Client: The target is a CinA C-terminal domain-containing protein from Alkalibacterium sp. 20. What chemical problem does the site pose?

Consultant: It combines a strand's backbone groups, greasy side chains and charged residues, so a binder must reconcile hydrogen bonding, packing and charge on one surface. The structures and binding effects I describe are computed, not measured.

Client: The target sequence is: MEKELTITAAESLTGGAFISLISSDTSAGSVLEGGIVTYSSDKKYKVLKVTRETINKFGVVSPECAIEMAEKSRKMFDADIGVGLTGVAGPSSLENQSPGTVWIGLSYKDEKPFAKHFYFGCERNENKRLAVLNAHELVRRMLLDKPINNQVYFEENR

The starting minibinder, our first template, is: MKSEKELIKEIIEKFKKSKNKGIIELEIEDDDGEKVILKISKPNGKFTDEDLKKFFKLAIEIYKLL

Every swap is in the binder. Does binding get worse or better with L38→G + L66→V?

Consultant: Worse, the predictions say. Binder L38, on the second strand, packs against target F77, whereas glycine only grazes target G35 and I36. Binder V36 also loses target I36 and T38. The terminal V66 still meets target K43, so I suspect the missing leucine at 38, though the swaps come together.

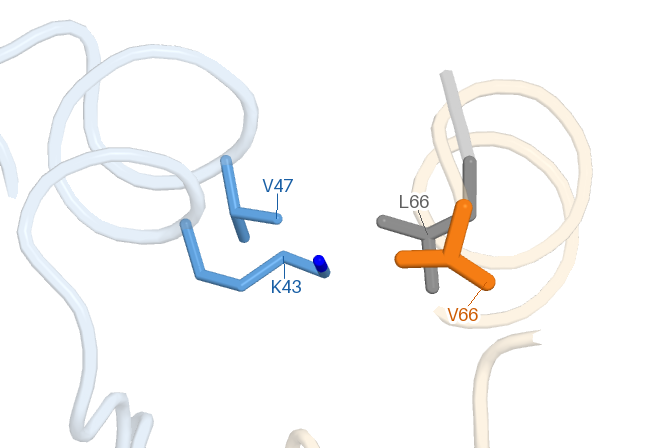
L66→V near target K43 and V47, with the old side chain gray, the new one orange and target residues blue. In every panel, a dashed line is a polar contact in that particular model; a bond that most other predictions lack is treated as absent in the text.

Client: Is binding impaired by K35→P + K39→I?

Consultant: Not at all; it's predicted to be enhanced, and this becomes the template. On the second strand, P35 rests on target Y39, which lysine hardly reaches. I39 gives up hydrogen bonds to target G16 and S20 but keeps the packing on target I19 and the backbone bond to target G35. Nonpolar contact may suit both spots, but neither swap gets sole credit.

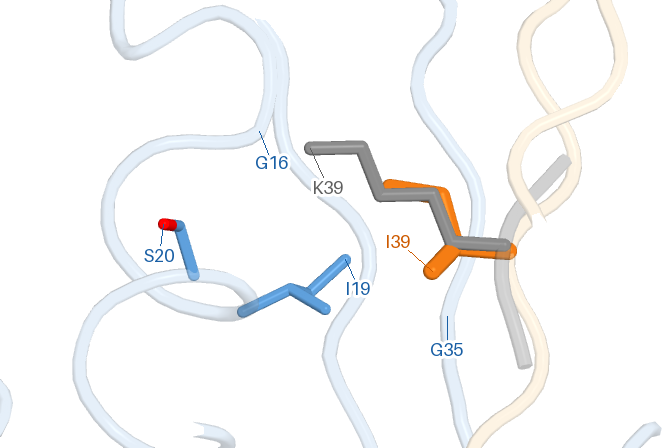
K39→I near target G16, I19, S20 and G35.

Client: Does E34→M leave affinity intact?

Consultant: No, predicted affinity drops. Binder E34, also on that strand, hydrogen-bonds to target S40 and forms a salt bridge with target K43. Methionine can form no such bridge and lies against target Y39 instead, apparently a poor trade.

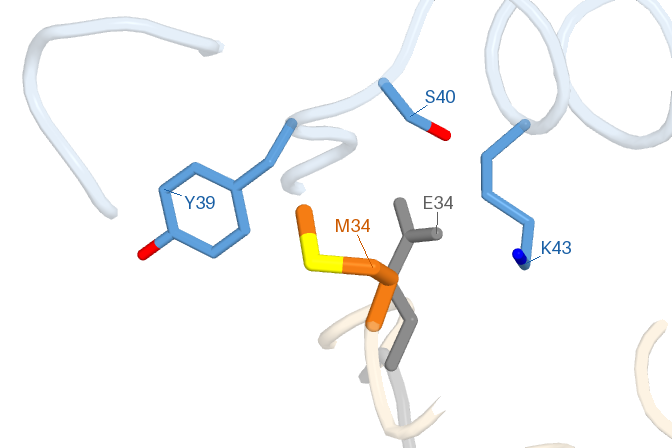
E34→M near target Y39, S40 and K43.

Client: Is the next step, I23→V + I62→E, worse or better?

Consultant: Far worse, most likely, with no reliable binding arrangement. Binder I23, on the first strand, only brushes target S23, while I62, on the second helix, packs against target V47. A charge in that greasy contact is the likelier problem.

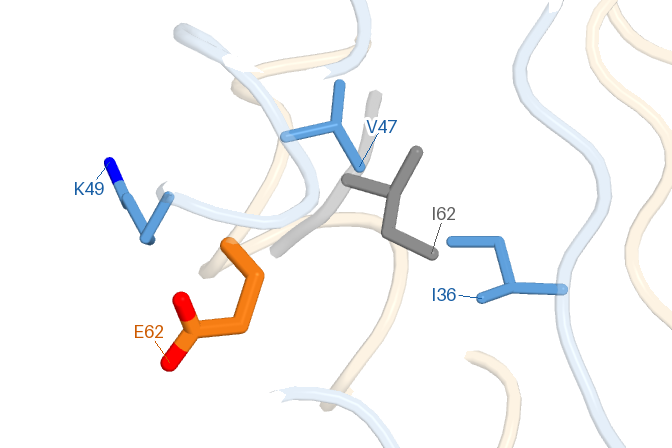
I62→E overlaid on the template's pose, near target I36, V47 and K49.

Client: Is binding impaired by V36→E + S41→H?

Consultant: Yes, severely, and the prediction finds no convincing placement. Binder V36 sits among target I36, T38, K43 and V47, where a carboxylate would probably be costly to bury. Binder S41, further along the strand, touches target L32 and bonds backbone to backbone with target E33, so a bulky histidine could also interfere.

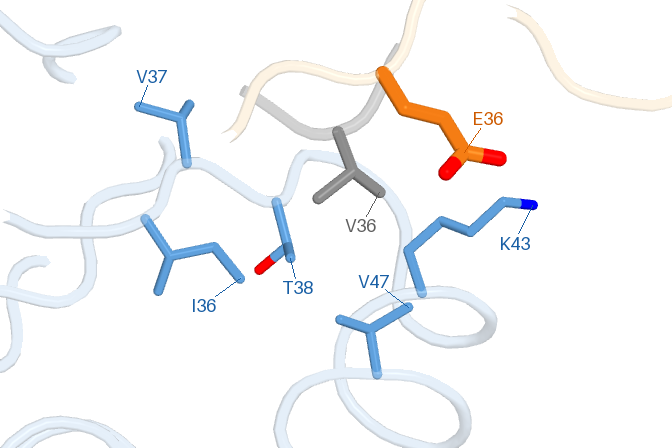
V36→E overlaid on the template's pose, near target I36, V37, T38, K43 and V47.

Client: Does L65→I leave affinity intact?

Consultant: Yes, predicted affinity is about the same, and the template keeps leucine. At the end of the second helix, L65 skims target K46, V47 and K49. Isoleucine settles against target K46 with no evident benefit.

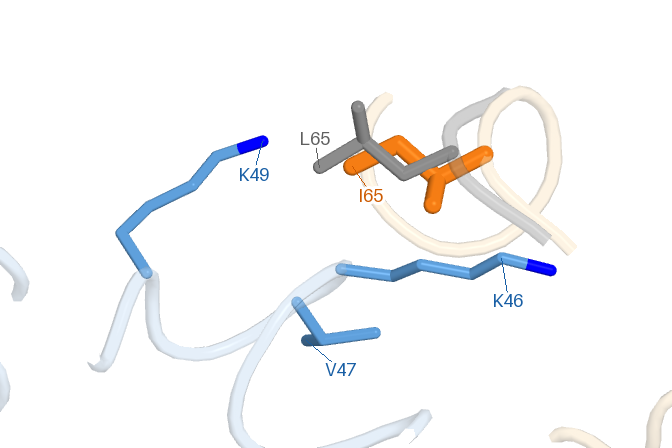
L65→I near target K46, V47 and K49.

Client: Does binding get worse or better with I62→Q?

Consultant: Far worse in the prediction, which gives no trustworthy pose. This step changes position 62 alone and adds no charge, suggesting that the contact with target V47 needs isoleucine's nonpolar character or shape.

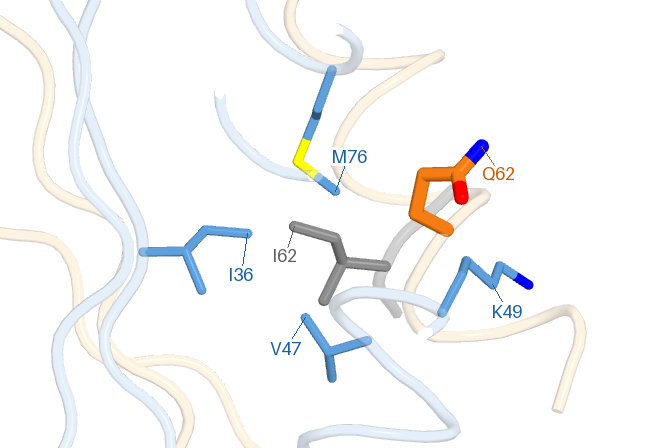
I62→Q near target I36, V47, K49 and M76.

Client: Is binding impaired by L58→N?

Consultant: Yes, it's predicted to be impaired. Binder L58, a helical turn before I62, packs on target M76 and F77. The smaller, polar asparagine scarcely reaches them, and a new contact between binder P43 and target S23 apparently cannot compensate.

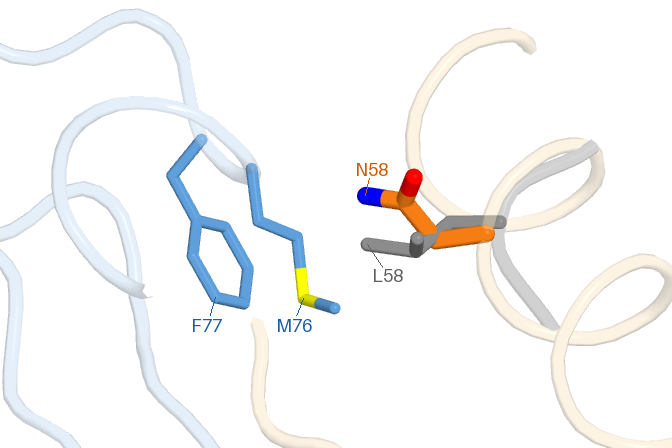
L58→N near target M76 and F77.

Client: Does L66→M leave affinity intact?

Consultant: Predicted affinity actually increases, giving a new template. Both side chains lie against target K43, and binder L65 now packs on target V47. Flexible methionine may fit the lysine's hydrocarbon stem better, but the contacts don't settle why.

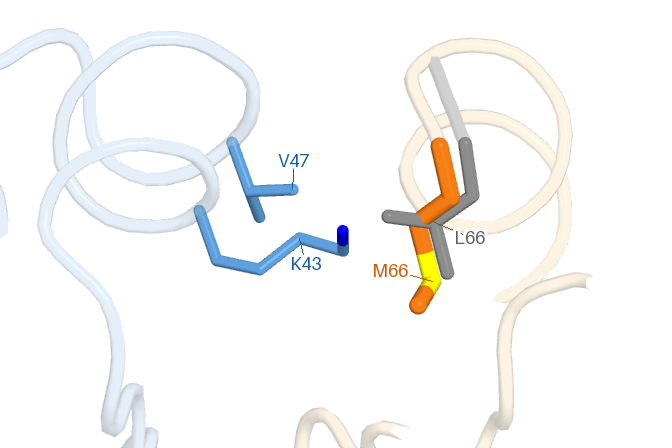
L66→M near target K43 and V47.

Client: Is E34→K + L65→F worse or better?

Consultant: Worse, most likely. Binder K34 loses the bonds to target S40 and K43, although binder D31 picks up a salt bridge to target K43. F65 leans on target K46 instead of V47, and binder V36 also loses target V47. Reversing the charge is a plausible cause, but it isn't isolated.

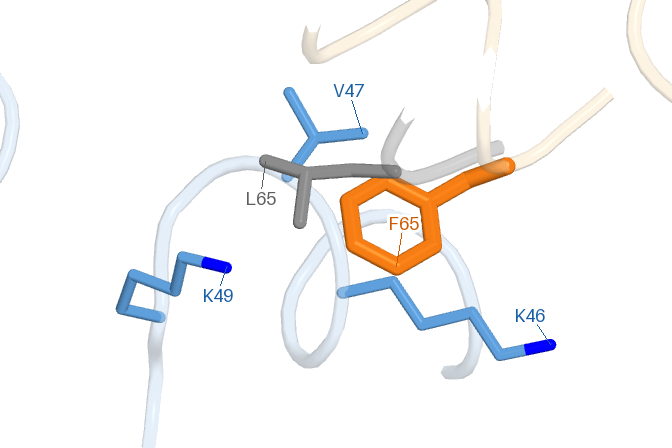
L65→F near target K46, V47 and K49.

Client: Is binding impaired by L65→S?

Consultant: No, it's predicted to be preserved, and the template stays. Serine gives up the packing on target V47 and only skims that area. Position 65 thus seems to contribute little, so its new contact probably doesn't explain the gain from M66.

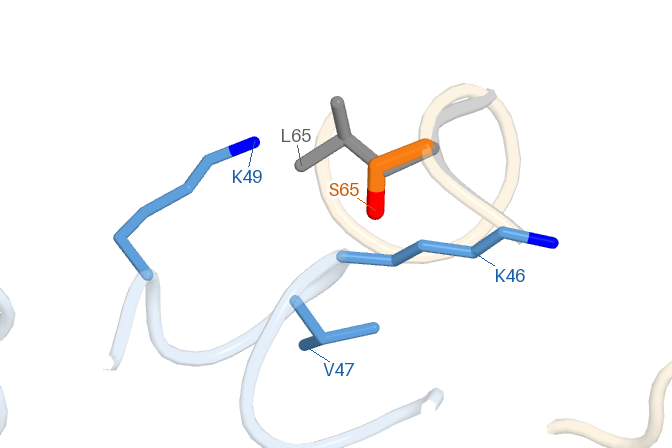
L65→S near target K46, V47 and K49.

Client: Does L58→Y + I62→K leave affinity intact?

Consultant: No, predicted affinity drops sharply, and the pose becomes uncertain. Tyrosine may crowd target M76 and F77, while lysine brings charge to target V47. Every polar replacement at 62 accompanies a large loss, so I can't judge tyrosine separately.

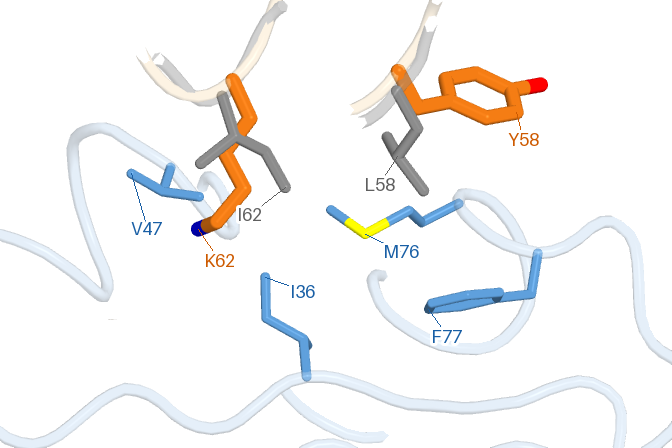
L58→Y + I62→K overlaid on the template's pose, near target I36, V47, M76 and F77.

Client: Does binding get worse or better with E34→Q?

Consultant: Worse, by prediction. Glutamine has nearly glutamate's shape but no charge, and it only grazes target S40 and K43. I infer that the negative charge holds this polar contact together.

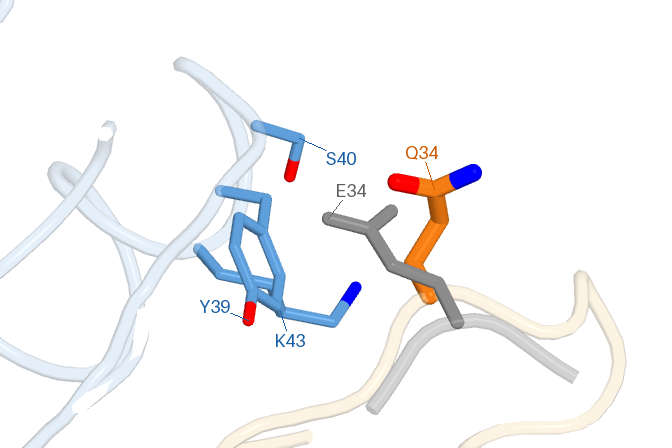
E34→Q near target Y39, S40 and K43.

Client: Is binding impaired by E34→D + I39→F?

Consultant: Not at all; it's expected to be enhanced, and both swaps enter the template. Binder D34 keeps the salt bridge to target K43 and a hydrogen bond to target S40, though not to its backbone. Binder D34 and D30 now sit near the like-charged target D42, and binder V36 loses target T38. F39 keeps its backbone bond and spreads over target G16, I19, G34 and G35. Glycines leave room for a flat ring, which may explain the gain, though the swaps aren't separated.

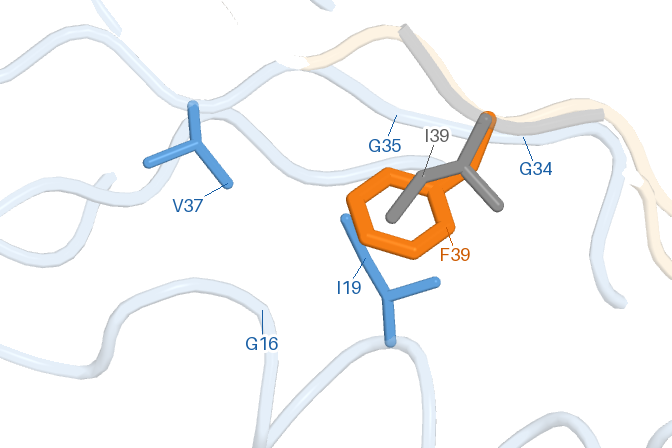
I39→F near target G16, I19, G34, G35 and V37.

Client: Does D34→P + K42→Y leave affinity intact?

Consultant: No, predicted affinity falls steeply. P34 loses the bonds to target S40 and K43 and rests on target Y39, which binder P35 lets go. Binder position 42, in a loop, has no lasting target contact either way. Losing the acid probably matters, and consecutive prolines may distort the strand.

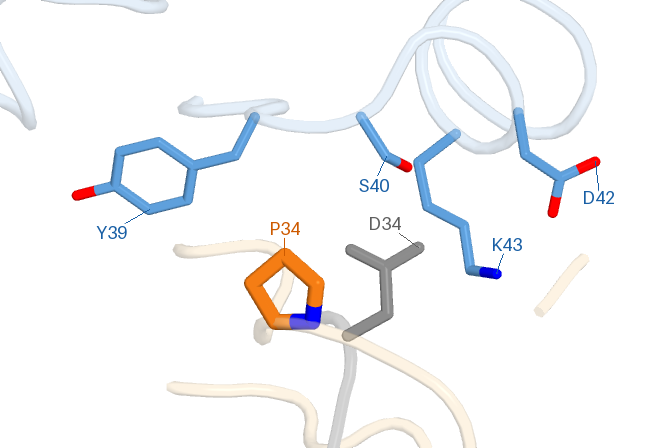
D34→P near target Y39, S40, D42 and K43.

Client: Is S41→T + P43→A worse or better?

Consultant: Worse, most likely. Binder T41 keeps serine's contacts and adds hydrogen bonds to the backbone of target L32 and G34. In the following loop, A43 brushes target V31, where proline has no stable contact. The contacts don't explain the loss.

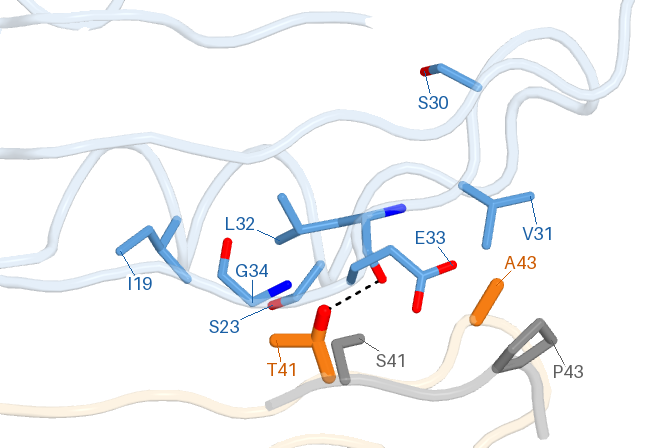
S41→T + P43→A near target V31, L32, E33 and G34.

Client: Which design comes out best?

Consultant: The template carrying E34→D + K35→P + K39→F + L66→M, predicted to bind far better than the start, with a confidently modelled interface: MKSEKELIKEIIEKFKKSKNKGIIELEIEDDDGDPVILFISKPNGKFTDEDLKKFFKLAIEIYKLM

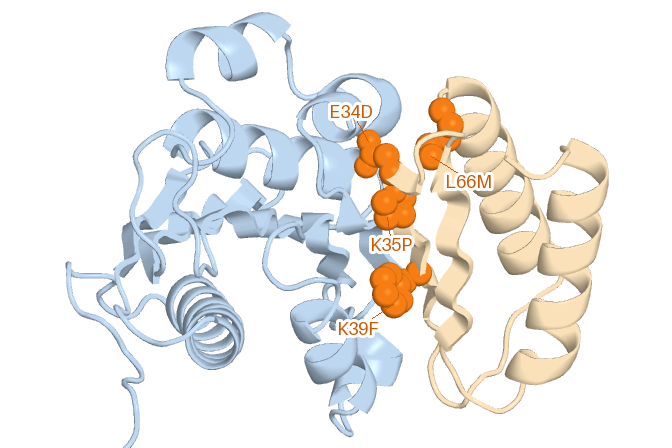
The final complex, with the target pale blue, the binder pale orange and side chains that differ from the start as orange spheres.

Client: What does this target want from a binder?

Consultant: The predictions favor a strand that pairs through binder I37, F39 and S41 with the backbone of target V37, G35 and E33. They favor an acid at binder 34, facing target S40 and K43, with binder D30 also bridging to that lysine.

The other main contacts are nonpolar: binder V36 and I62 on target V47, and binder L38 and L58 on target F77, with L58 also covering target M76. The best design adds proline at 35 against target Y39, an aromatic ring at 39 over the target's glycines and I19, and methionine at 66 along target K43. Binder position 65 tolerates isoleucine or serine.

On these predictions, avoid removing the acid at 34 or putting polar side chains at 58 and especially 62. Charge at 36, glycine at 38 and changes at 41 and 43 also look risky, though that evidence comes only from paired swaps.